Reading a nanobody interface, one substitution at a time

A methionine on a helix lies at the heart of this site on an XRE family transcriptional regulator from Bacteroidota. The binder is a nanobody, numbered sequentially along its chain. All structures and outcomes here are computed, so each verdict on binding is a prediction from a model and not a measurement.

Target: MESPSHLRHIGAMVKQAREYRGLSQEKLAENAALRRATIVDIELGKTNFEINTLVRIASALNFYLDVNLTPAD

Starting nanobody: QVQLQESGGGSVQAGGSLKLSCAASGRLDDDILVGWFRQAPGQDREFVATILGHWLSLYADSVKGRFTISRDNAKNTGYLQMNSLKPEDTAVYYCAAIDVLAASFKESFKYWGQGTQVTVSS

Modelled complex:
């Protein structure tokens, strides 16, 4: 089953941010009030998740999350 | 095989602005995660910002609301707009990139520029 590229791209961003803070997946999950398996699946791009989940992860990592819509052309 | 070259560094007074550019020799498409890092003398390299595509960005808390990361894929260039600069923003700023689809298990930013100096005087 091929994961959508957006999920893989977001997962990579989350992993880079978590490793920057020196946190394990378990510690990030604890800080974000999520299960460890959820963090693992997000970082691997294996799961579709709600935007609030990403917001909680960014907050737990003390990062500011900015989402923009720009014209395609 | 992406080579990155930063530009736009310089000296400014506190409260000033600078815009850094990161010219890439290879294609910057939506599979390429672009980031900015900085390193002050005697300090570890510090994450500043990263952007996924044109729509999703993360920032270090220390630059929240003051810096804006962007990119122009047609020009193969990333940007970091820095406003309300403070003396503690003084550092060498590095542009970095990774192909998130090609580097699935190595995941660290793979391509780095040489750095550009930003100096903010009080």
């Amino acid at each position: 089953m091929e994961s959508p590229s957006h999920l893989r791209h977001i997962g990579a961003m989350v992993k880079q941010a978590r490793e920057y803070r020196g946190l394990s997946q378990e510690k990030l999950a604890e800080n974000a009030a999520l299960r460890r398996a959820t963090i693992v699946d997000i970082e691997l791009g294996k799961t579709n998740f709600e935007i609030n989940t990403l917001v909680r992860i960014a907050s737990a990592l003390n990062f500011y999350l900015d989402v923009n819509l720009t014209p395609a052309d | 095989q992406v080579q990155l070259q930063e530009s736009g560094g310089g000296s400014v007074q506190a409260g000033g602005s600078l815009k850094l550019s990161c010219a890439a020799s290879g294609r910057l498409d939506d599979d390429i995660l672009v980031g900015w890092f900085r390193q002050a003398p005697g300090q570890d390299r510090e994450f500043v910002a990263t952007i996924l595509g044109h729509w999703l960005s993360l920032y270090a808390d220390s630059v929240k609301g003051r810096f804006t990361i962007s990119r122009d894929n047609a020009k193969n260039t990333g940007y970091l707009q820095m406003n309300s600069l403070k003396p503690e923003d003084t550092a060498v700023y590095y542009c970095a990139a990774i192909d998130v689809l090609a580097a699935s298990f190595k995941e660290s930013f793979k391509y780095w520029g040489q750095g550009t100096q930003v100096t903010v005087s009080s």

That methionine is the target's Met13. The nanobody's CDR2 loop packs around it and pairs, backbone to backbone, with the target strand running from Tyr64 to Asn68. CDR1 and CDR3 meet the helix, and framework Phe47 rests on the target's Tyr20 and Phe63. Each mutant is built on, and compared with, the current lead, initially this design.

Problem. Phe105 in CDR3 has no steady target contact. Glutamate in its place would impair predicted recognition. True?

Solution. Not true; predicted recognition stays about steady, and the lead is unchanged. Glu105 makes a backbone hydrogen bond to the target's Lys15, apparently worth little when water can compete.

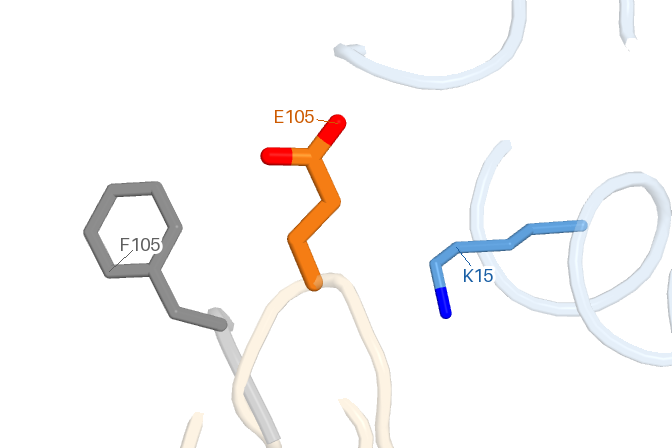
Glutamate in place of Phe105 near the target's Lys15, with the old side chain gray, the new one orange and target residues blue. Each close-up shows one of several predicted models, with close polar atoms joined by dashes; the text counts only contacts that most of the models share.

Problem. In CDR2, Leu56 packs against the target's Ile10, Met13, Leu54 and Leu65, while Tyr59 touches its Tyr64 and Asp66 and pairs with the Tyr64 backbone. Judge lysine in place of Leu56 with leucine in place of Tyr59: does predicted binding drop?

Solution. Yes, it drops, and no reliable pose emerges. A charge among hydrophobic side chains is a likely cause, but this pair cannot apportion the blame.

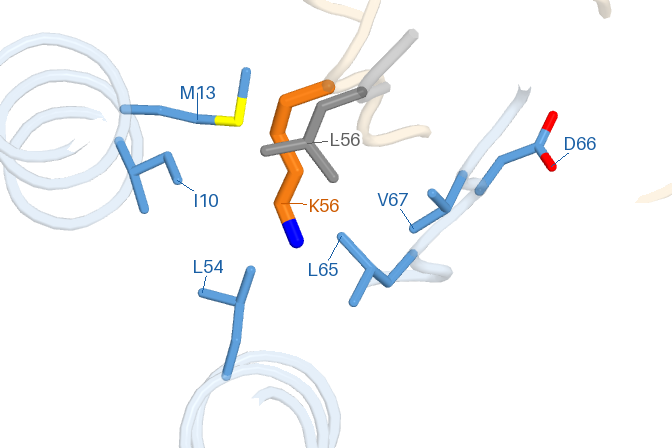
Lysine in place of Leu56, laid onto the earlier pose, with the target's Ile10, Met13, Leu54 and Leu65.

Problem. Ser108 in CDR3 grazes the target's Gln16. Would a mutant with glycine there outcompete the current lead?

Solution. Plausibly not; they are predicted to be evenly matched, so serine stays. Gly108 also grazes Gln16, suggesting the hydroxyl does little. Elsewhere, the binder's Phe37 and Phe105 reach the target's Tyr20 and Ala12 respectively, without evident benefit.

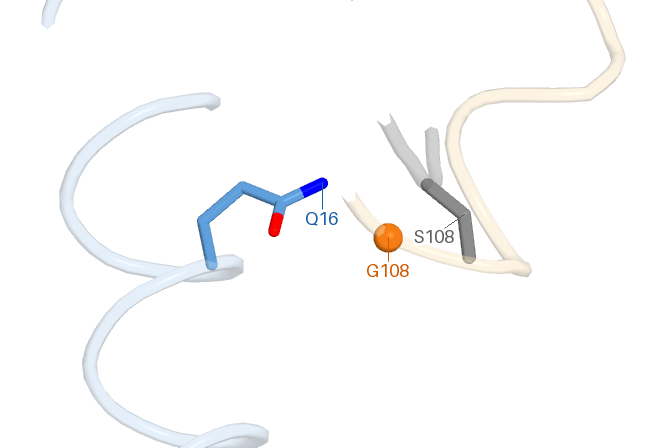
Glycine in place of Ser108, with the target's Gln16.

Problem. Leu101 in CDR3 lies against the target's Arg8 and His9. Aspartate in place of Leu101: keep or toss, for predicted binding?

Solution. Either; it is essentially unaffected, and leucine stays. Asp101 forms a salt bridge with Arg8, which perhaps just repays the lost packing. The binder's Phe37 and Leu58 also gain contact with the target's Tyr20 and Phe63 respectively.

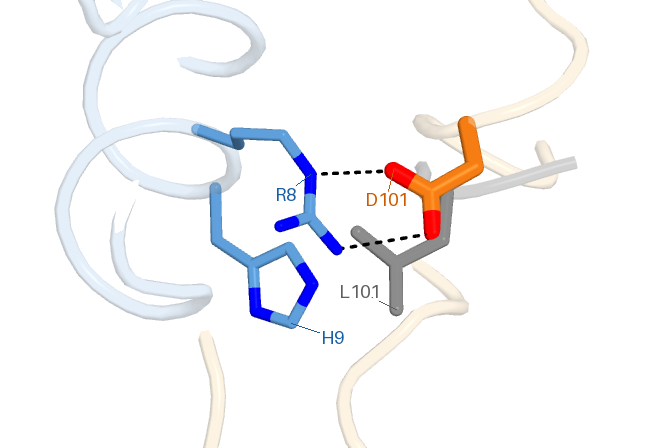
Aspartate in place of Leu101, with the target's Arg8 and His9.

Problem. In CDR2, Leu52 covers the target's His9, Ile10 and Met13, and Leu58 its Met13 and Leu65. Isoleucine in place of Leu52 with aspartate in place of Leu58 would impair predicted recognition. True?

Solution. True; it is impaired, and the model cannot place the mutant convincingly. Burying a carboxylate beside Met13 is probably costly, though neither substitution is tested alone.

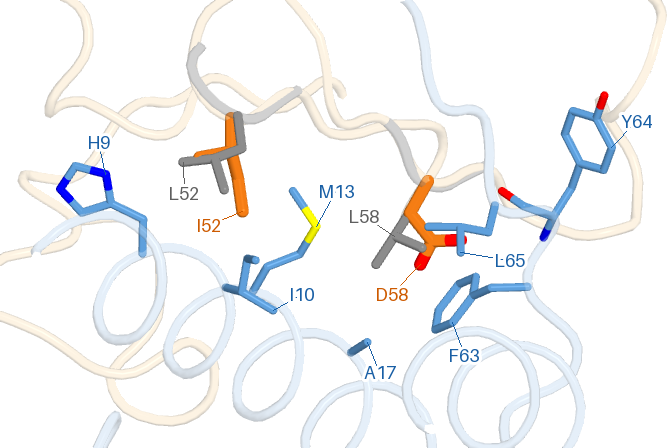
Isoleucine in place of Leu52 and aspartate in place of Leu58, laid onto the earlier pose, with the target's His9, Ile10, Met13 and Leu65.

Problem. Ser57 in CDR2 hydrogen bonds, backbone to backbone, with the target's Asp66. Judge threonine in place of Ser57: does predicted binding drop?

Solution. Yes, it drops, leaving no trustworthy pose. Threonine generally suits strands and could make the same backbone bond, so the contacts do not explain this. Its extra methyl may crowd the pairing.

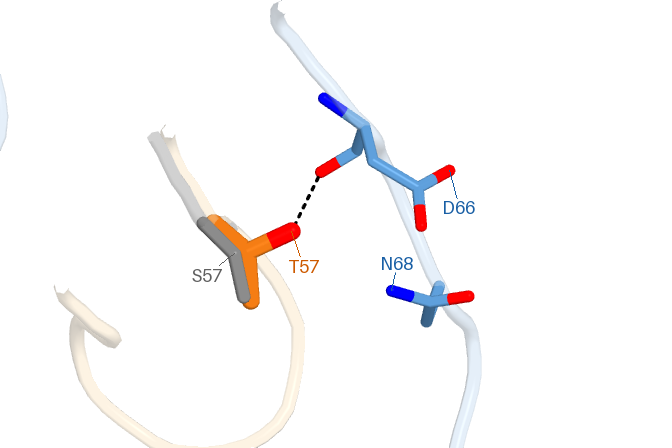
Threonine in place of Ser57, with the target's Asp66 and Asn68.

Problem. Leu56 and Leu58 both press on the target's Met13 and Leu65, with Leu56 also reaching its Ile10 and Leu54. Would phenylalanine in place of both outcompete the current lead?

Solution. No, it is predicted to lose, and its pose is uncertain. The patch remains hydrophobic, so shape is the likely problem: one or both rigid rings may not fit.

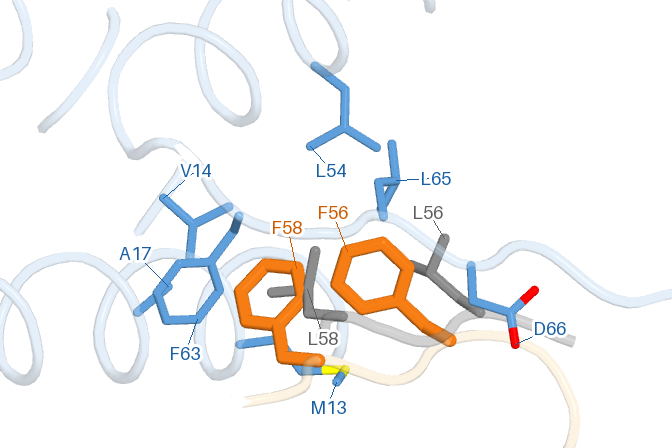
Phenylalanine in place of Leu56 and Leu58, with the target's Met13, Leu54, Phe63 and Leu65.

Problem. Glu107 in CDR3 makes a backbone hydrogen bond to the target's Gln16. Glycine in place of Glu107: keep or toss?

Solution. Keep; predicted binding improves, and this becomes the current lead. Gly107 only brushes the target's Lys15, Gln16 and Glu19. However, the binder's Leu33 now packs on Gln16, its Phe37 on Tyr20 and its Leu58 on Phe63. The last two contacts also appear without a gain in the Asp101 mutant, so they are not the whole explanation. Glycine may let the loop settle closer, while removing a negative charge near Glu19.

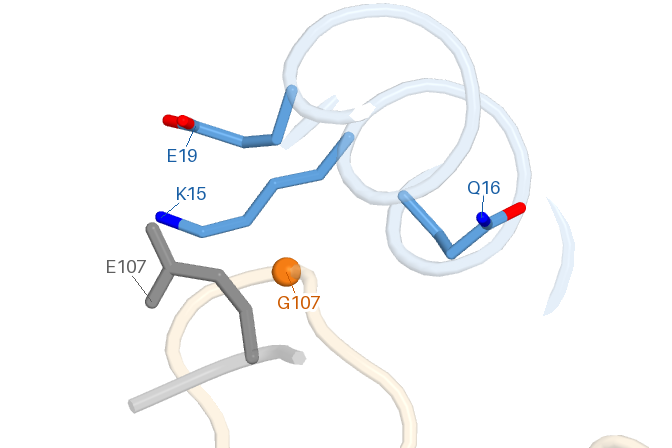
Glycine in place of Glu107, the old binder laid onto the new pose, with the target's Lys15, Gln16 and Glu19.

Problem. Thr50 in CDR2 skims the target's Met13 and Gln16, and Val100 in CDR3 sits against its Ala12. Leucine in place of Thr50 with isoleucine in place of Val100 would impair predicted recognition. True?

Solution. True, and severely, with no dependable pose. Both substitutions add bulk facing the helix, and either might hold the nanobody away from it.

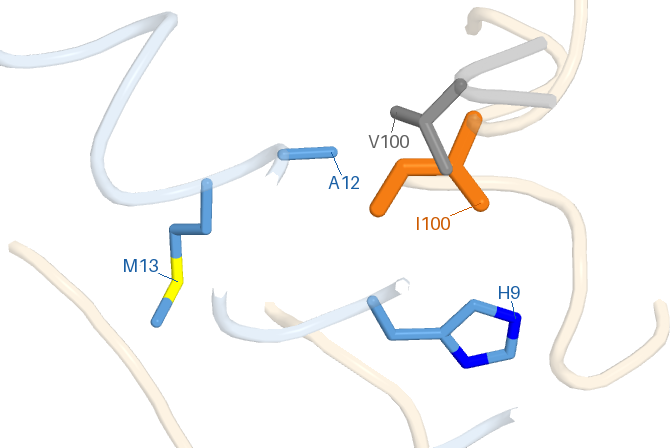
Isoleucine in place of Val100, with the target's His9, Ala12 and Met13.

Problem. Leu56 still contacts the target's Ile10, Met13, Leu54 and Leu65. Judge lysine in place of Leu56, now by itself: does predicted binding drop?

Solution. Yes, it drops steeply, and the model finds no credible pose. On this lead, lysine alone does the damage, probably because its charge must shed water to enter a hydrophobic pocket.

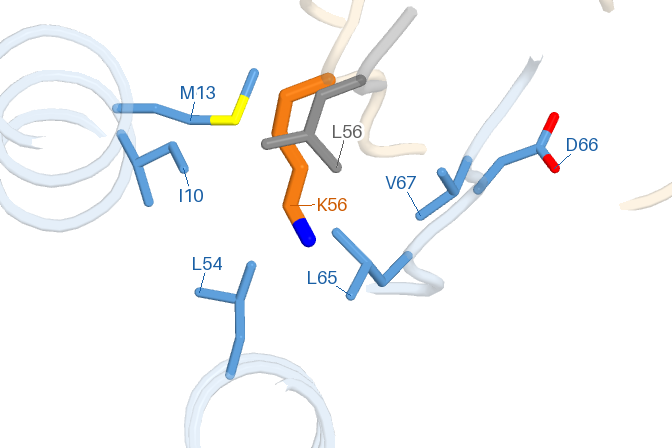
Lysine in place of Leu56, laid onto the earlier pose, with the target's Ile10, Met13, Leu54 and Leu65.

Problem. Asp31 in CDR1 hydrogen bonds to the target's His9. Would histidine in place of Asp31 outcompete the current lead?

Solution. Plausibly not; the prediction is roughly a tie, and aspartate stays. His31 packs against His9, seemingly a fair exchange for the hydrogen bond, while the binder's Leu101 loses contact with the target's Arg8.

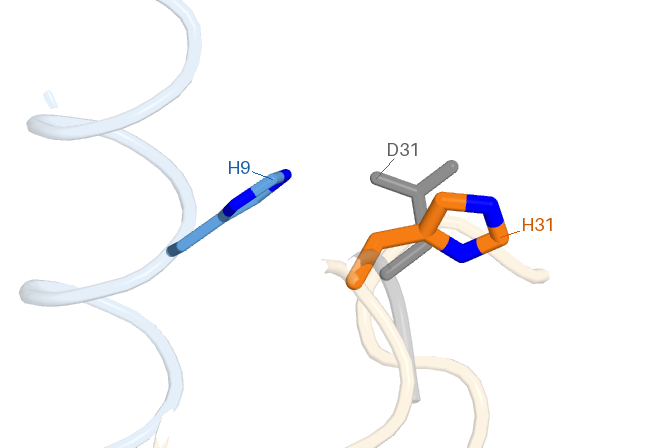
Histidine in place of Asp31, with the target's His9.

Problem. Leu52 packs against the target's His9, Ile10 and Met13, and Lys106 in CDR3 lightly touches its Lys15 and Glu19. Valine in place of Leu52 with arginine in place of Lys106: keep or toss?

Solution. Keep; predicted binding improves, and both enter the current lead. Val52 retains His9 and Met13 but gives up Ile10, while Arg106 touches the same residues as lightly as lysine. These contacts do not explain the gain, and neither substitution can claim it alone.

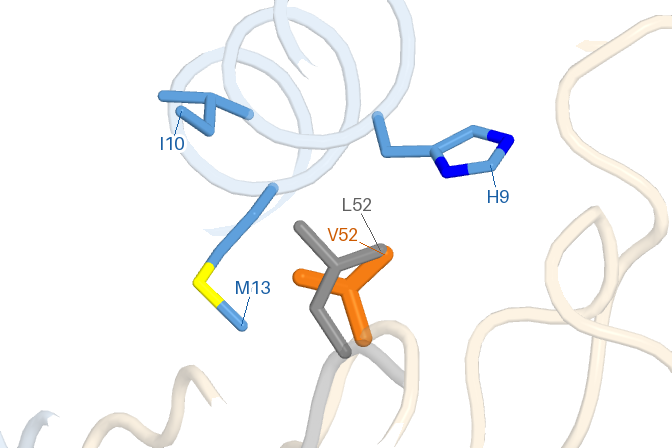
Valine in place of Leu52, with the target's His9, Ile10 and Met13.

Problem. Gly107 brushes the target's Lys15, Gln16 and Glu19. Leucine in place of Gly107 would impair predicted recognition. True?

Solution. True; it is badly impaired, with no reliable pose. Since glycine also beats glutamate here, the loop probably benefits from room or flexibility, and a branched hydrophobic group seems especially awkward against this polar stretch.

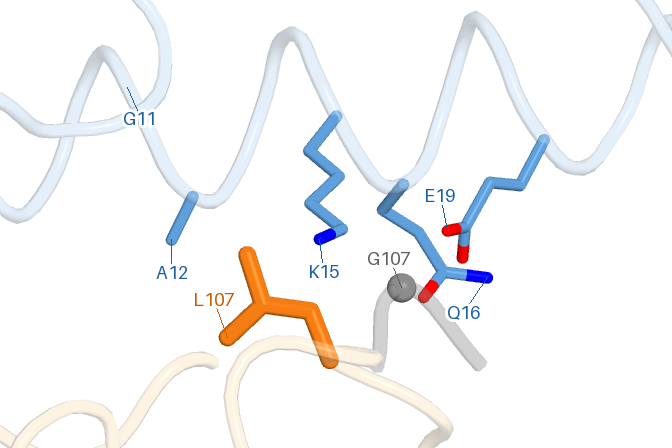
Leucine in place of Gly107, with the target's Ala12, Lys15, Gln16 and Glu19.

Problem. Tyr59 pairs with the backbone of the target's Tyr64 and lies against its Tyr64 and Asp66. Judge tryptophan in place of Tyr59: does predicted binding drop?

Solution. No, it climbs, and tryptophan joins the current lead. Trp59 keeps the backbone bond but loses the packing. The binder's Asp61 now packs on Tyr64, while its Leu56 lets go of the target's Leu54. A small shift along the strand may help, though the contacts give no clear reason.

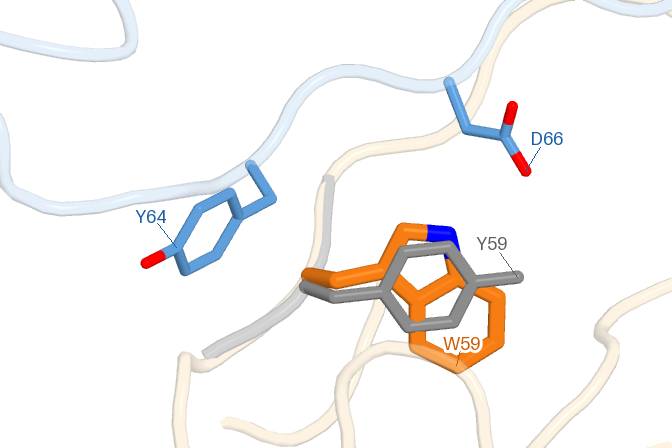
Tryptophan in place of Tyr59, with the target's Tyr64 and Asp66.

Problem. In this lead, Ser108 has no persistent target contact. Would glycine in place of Ser108 now outcompete it?

Solution. Plausibly not; they are predicted to be about level, so serine remains. Gly108 just grazes the target's Glu19, and the position again seems peripheral.

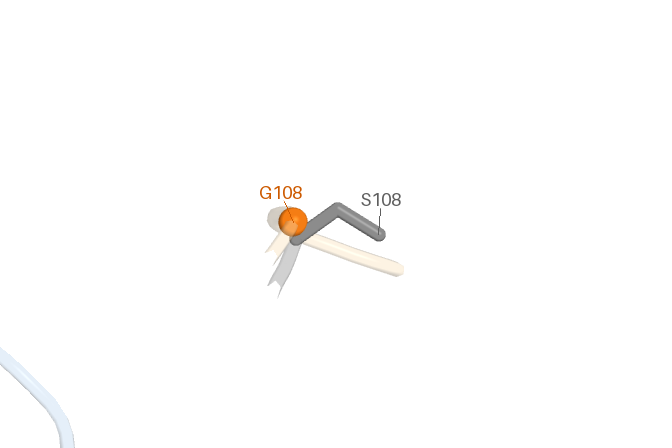
Glycine in place of Ser108, with no target residue near enough to draw.

Problem. Ala103 in CDR3 makes no lasting contact with the target. Isoleucine in place of Ala103: keep or toss?

Solution. Toss; predicted binding worsens greatly. Ile103 makes no lasting contact either, but the binder's Asp31 loses a salt bridge to the target's Arg8, and its Leu33 comes off Met13. The added bulk may reshape CDR3 and disturb CDR1 indirectly.

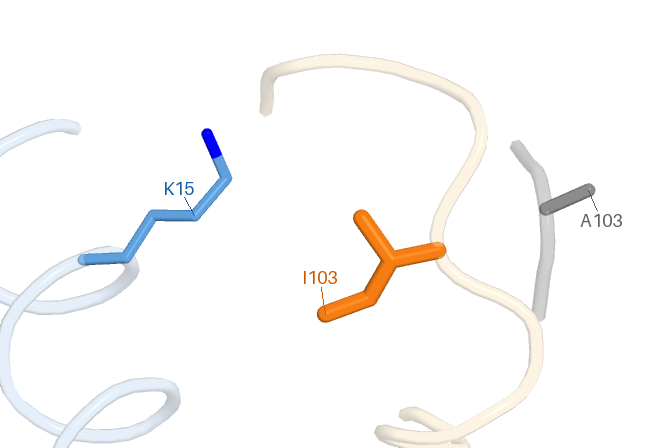
Isoleucine in place of Ala103, the old binder laid onto the new pose, with the target's Lys15.

The best design overall carries Val52, Trp59, Arg106 and Gly107. It is predicted to bind far better than the start, with moderate confidence in the modelled interface.

Final nanobody: QVQLQESGGGSVQAGGSLKLSCAASGRLDDDILVGWFRQAPGQDREFVATIVGHWLSLWADSVKGRFTISRDNAKNTGYLQMNSLKPEDTAVYYCAAIDVLAASFRGSFKYWGQGTQVTVSS

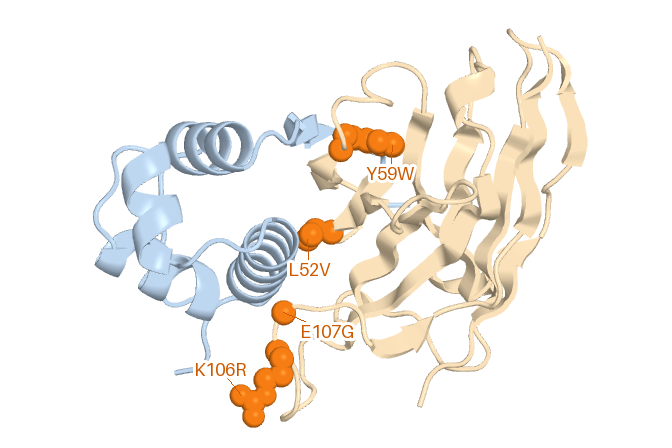
The final complex, target pale blue and binder pale orange, with side chains that differ from the start as orange spheres.

What does this target want? The predictions favor moderately sized aliphatic side chains around its Ile10, Met13 and Leu65: leucines at binder positions 56 and 58, with valine at 52 in the best design. They favor preserving backbone pairing from Trp55, Ser57 and Trp59 to the target's Asn68, Asp66 and Tyr64. The binder's Phe37 and Phe47 cover the target's Tyr20, and its Asp31 meets Arg8 and His9. In CDR3, the predictions favor glycine at 107 and a small residue at 103, while positions 101, 105 and 108 tolerate the changes tried.

They disfavor lysine at 56, threonine at 57, leucine at 107 and isoleucine at 103. Paired substitutions also caution against charge at 58, aromatic rings at both 56 and 58, and added bulk at both 50 and 100.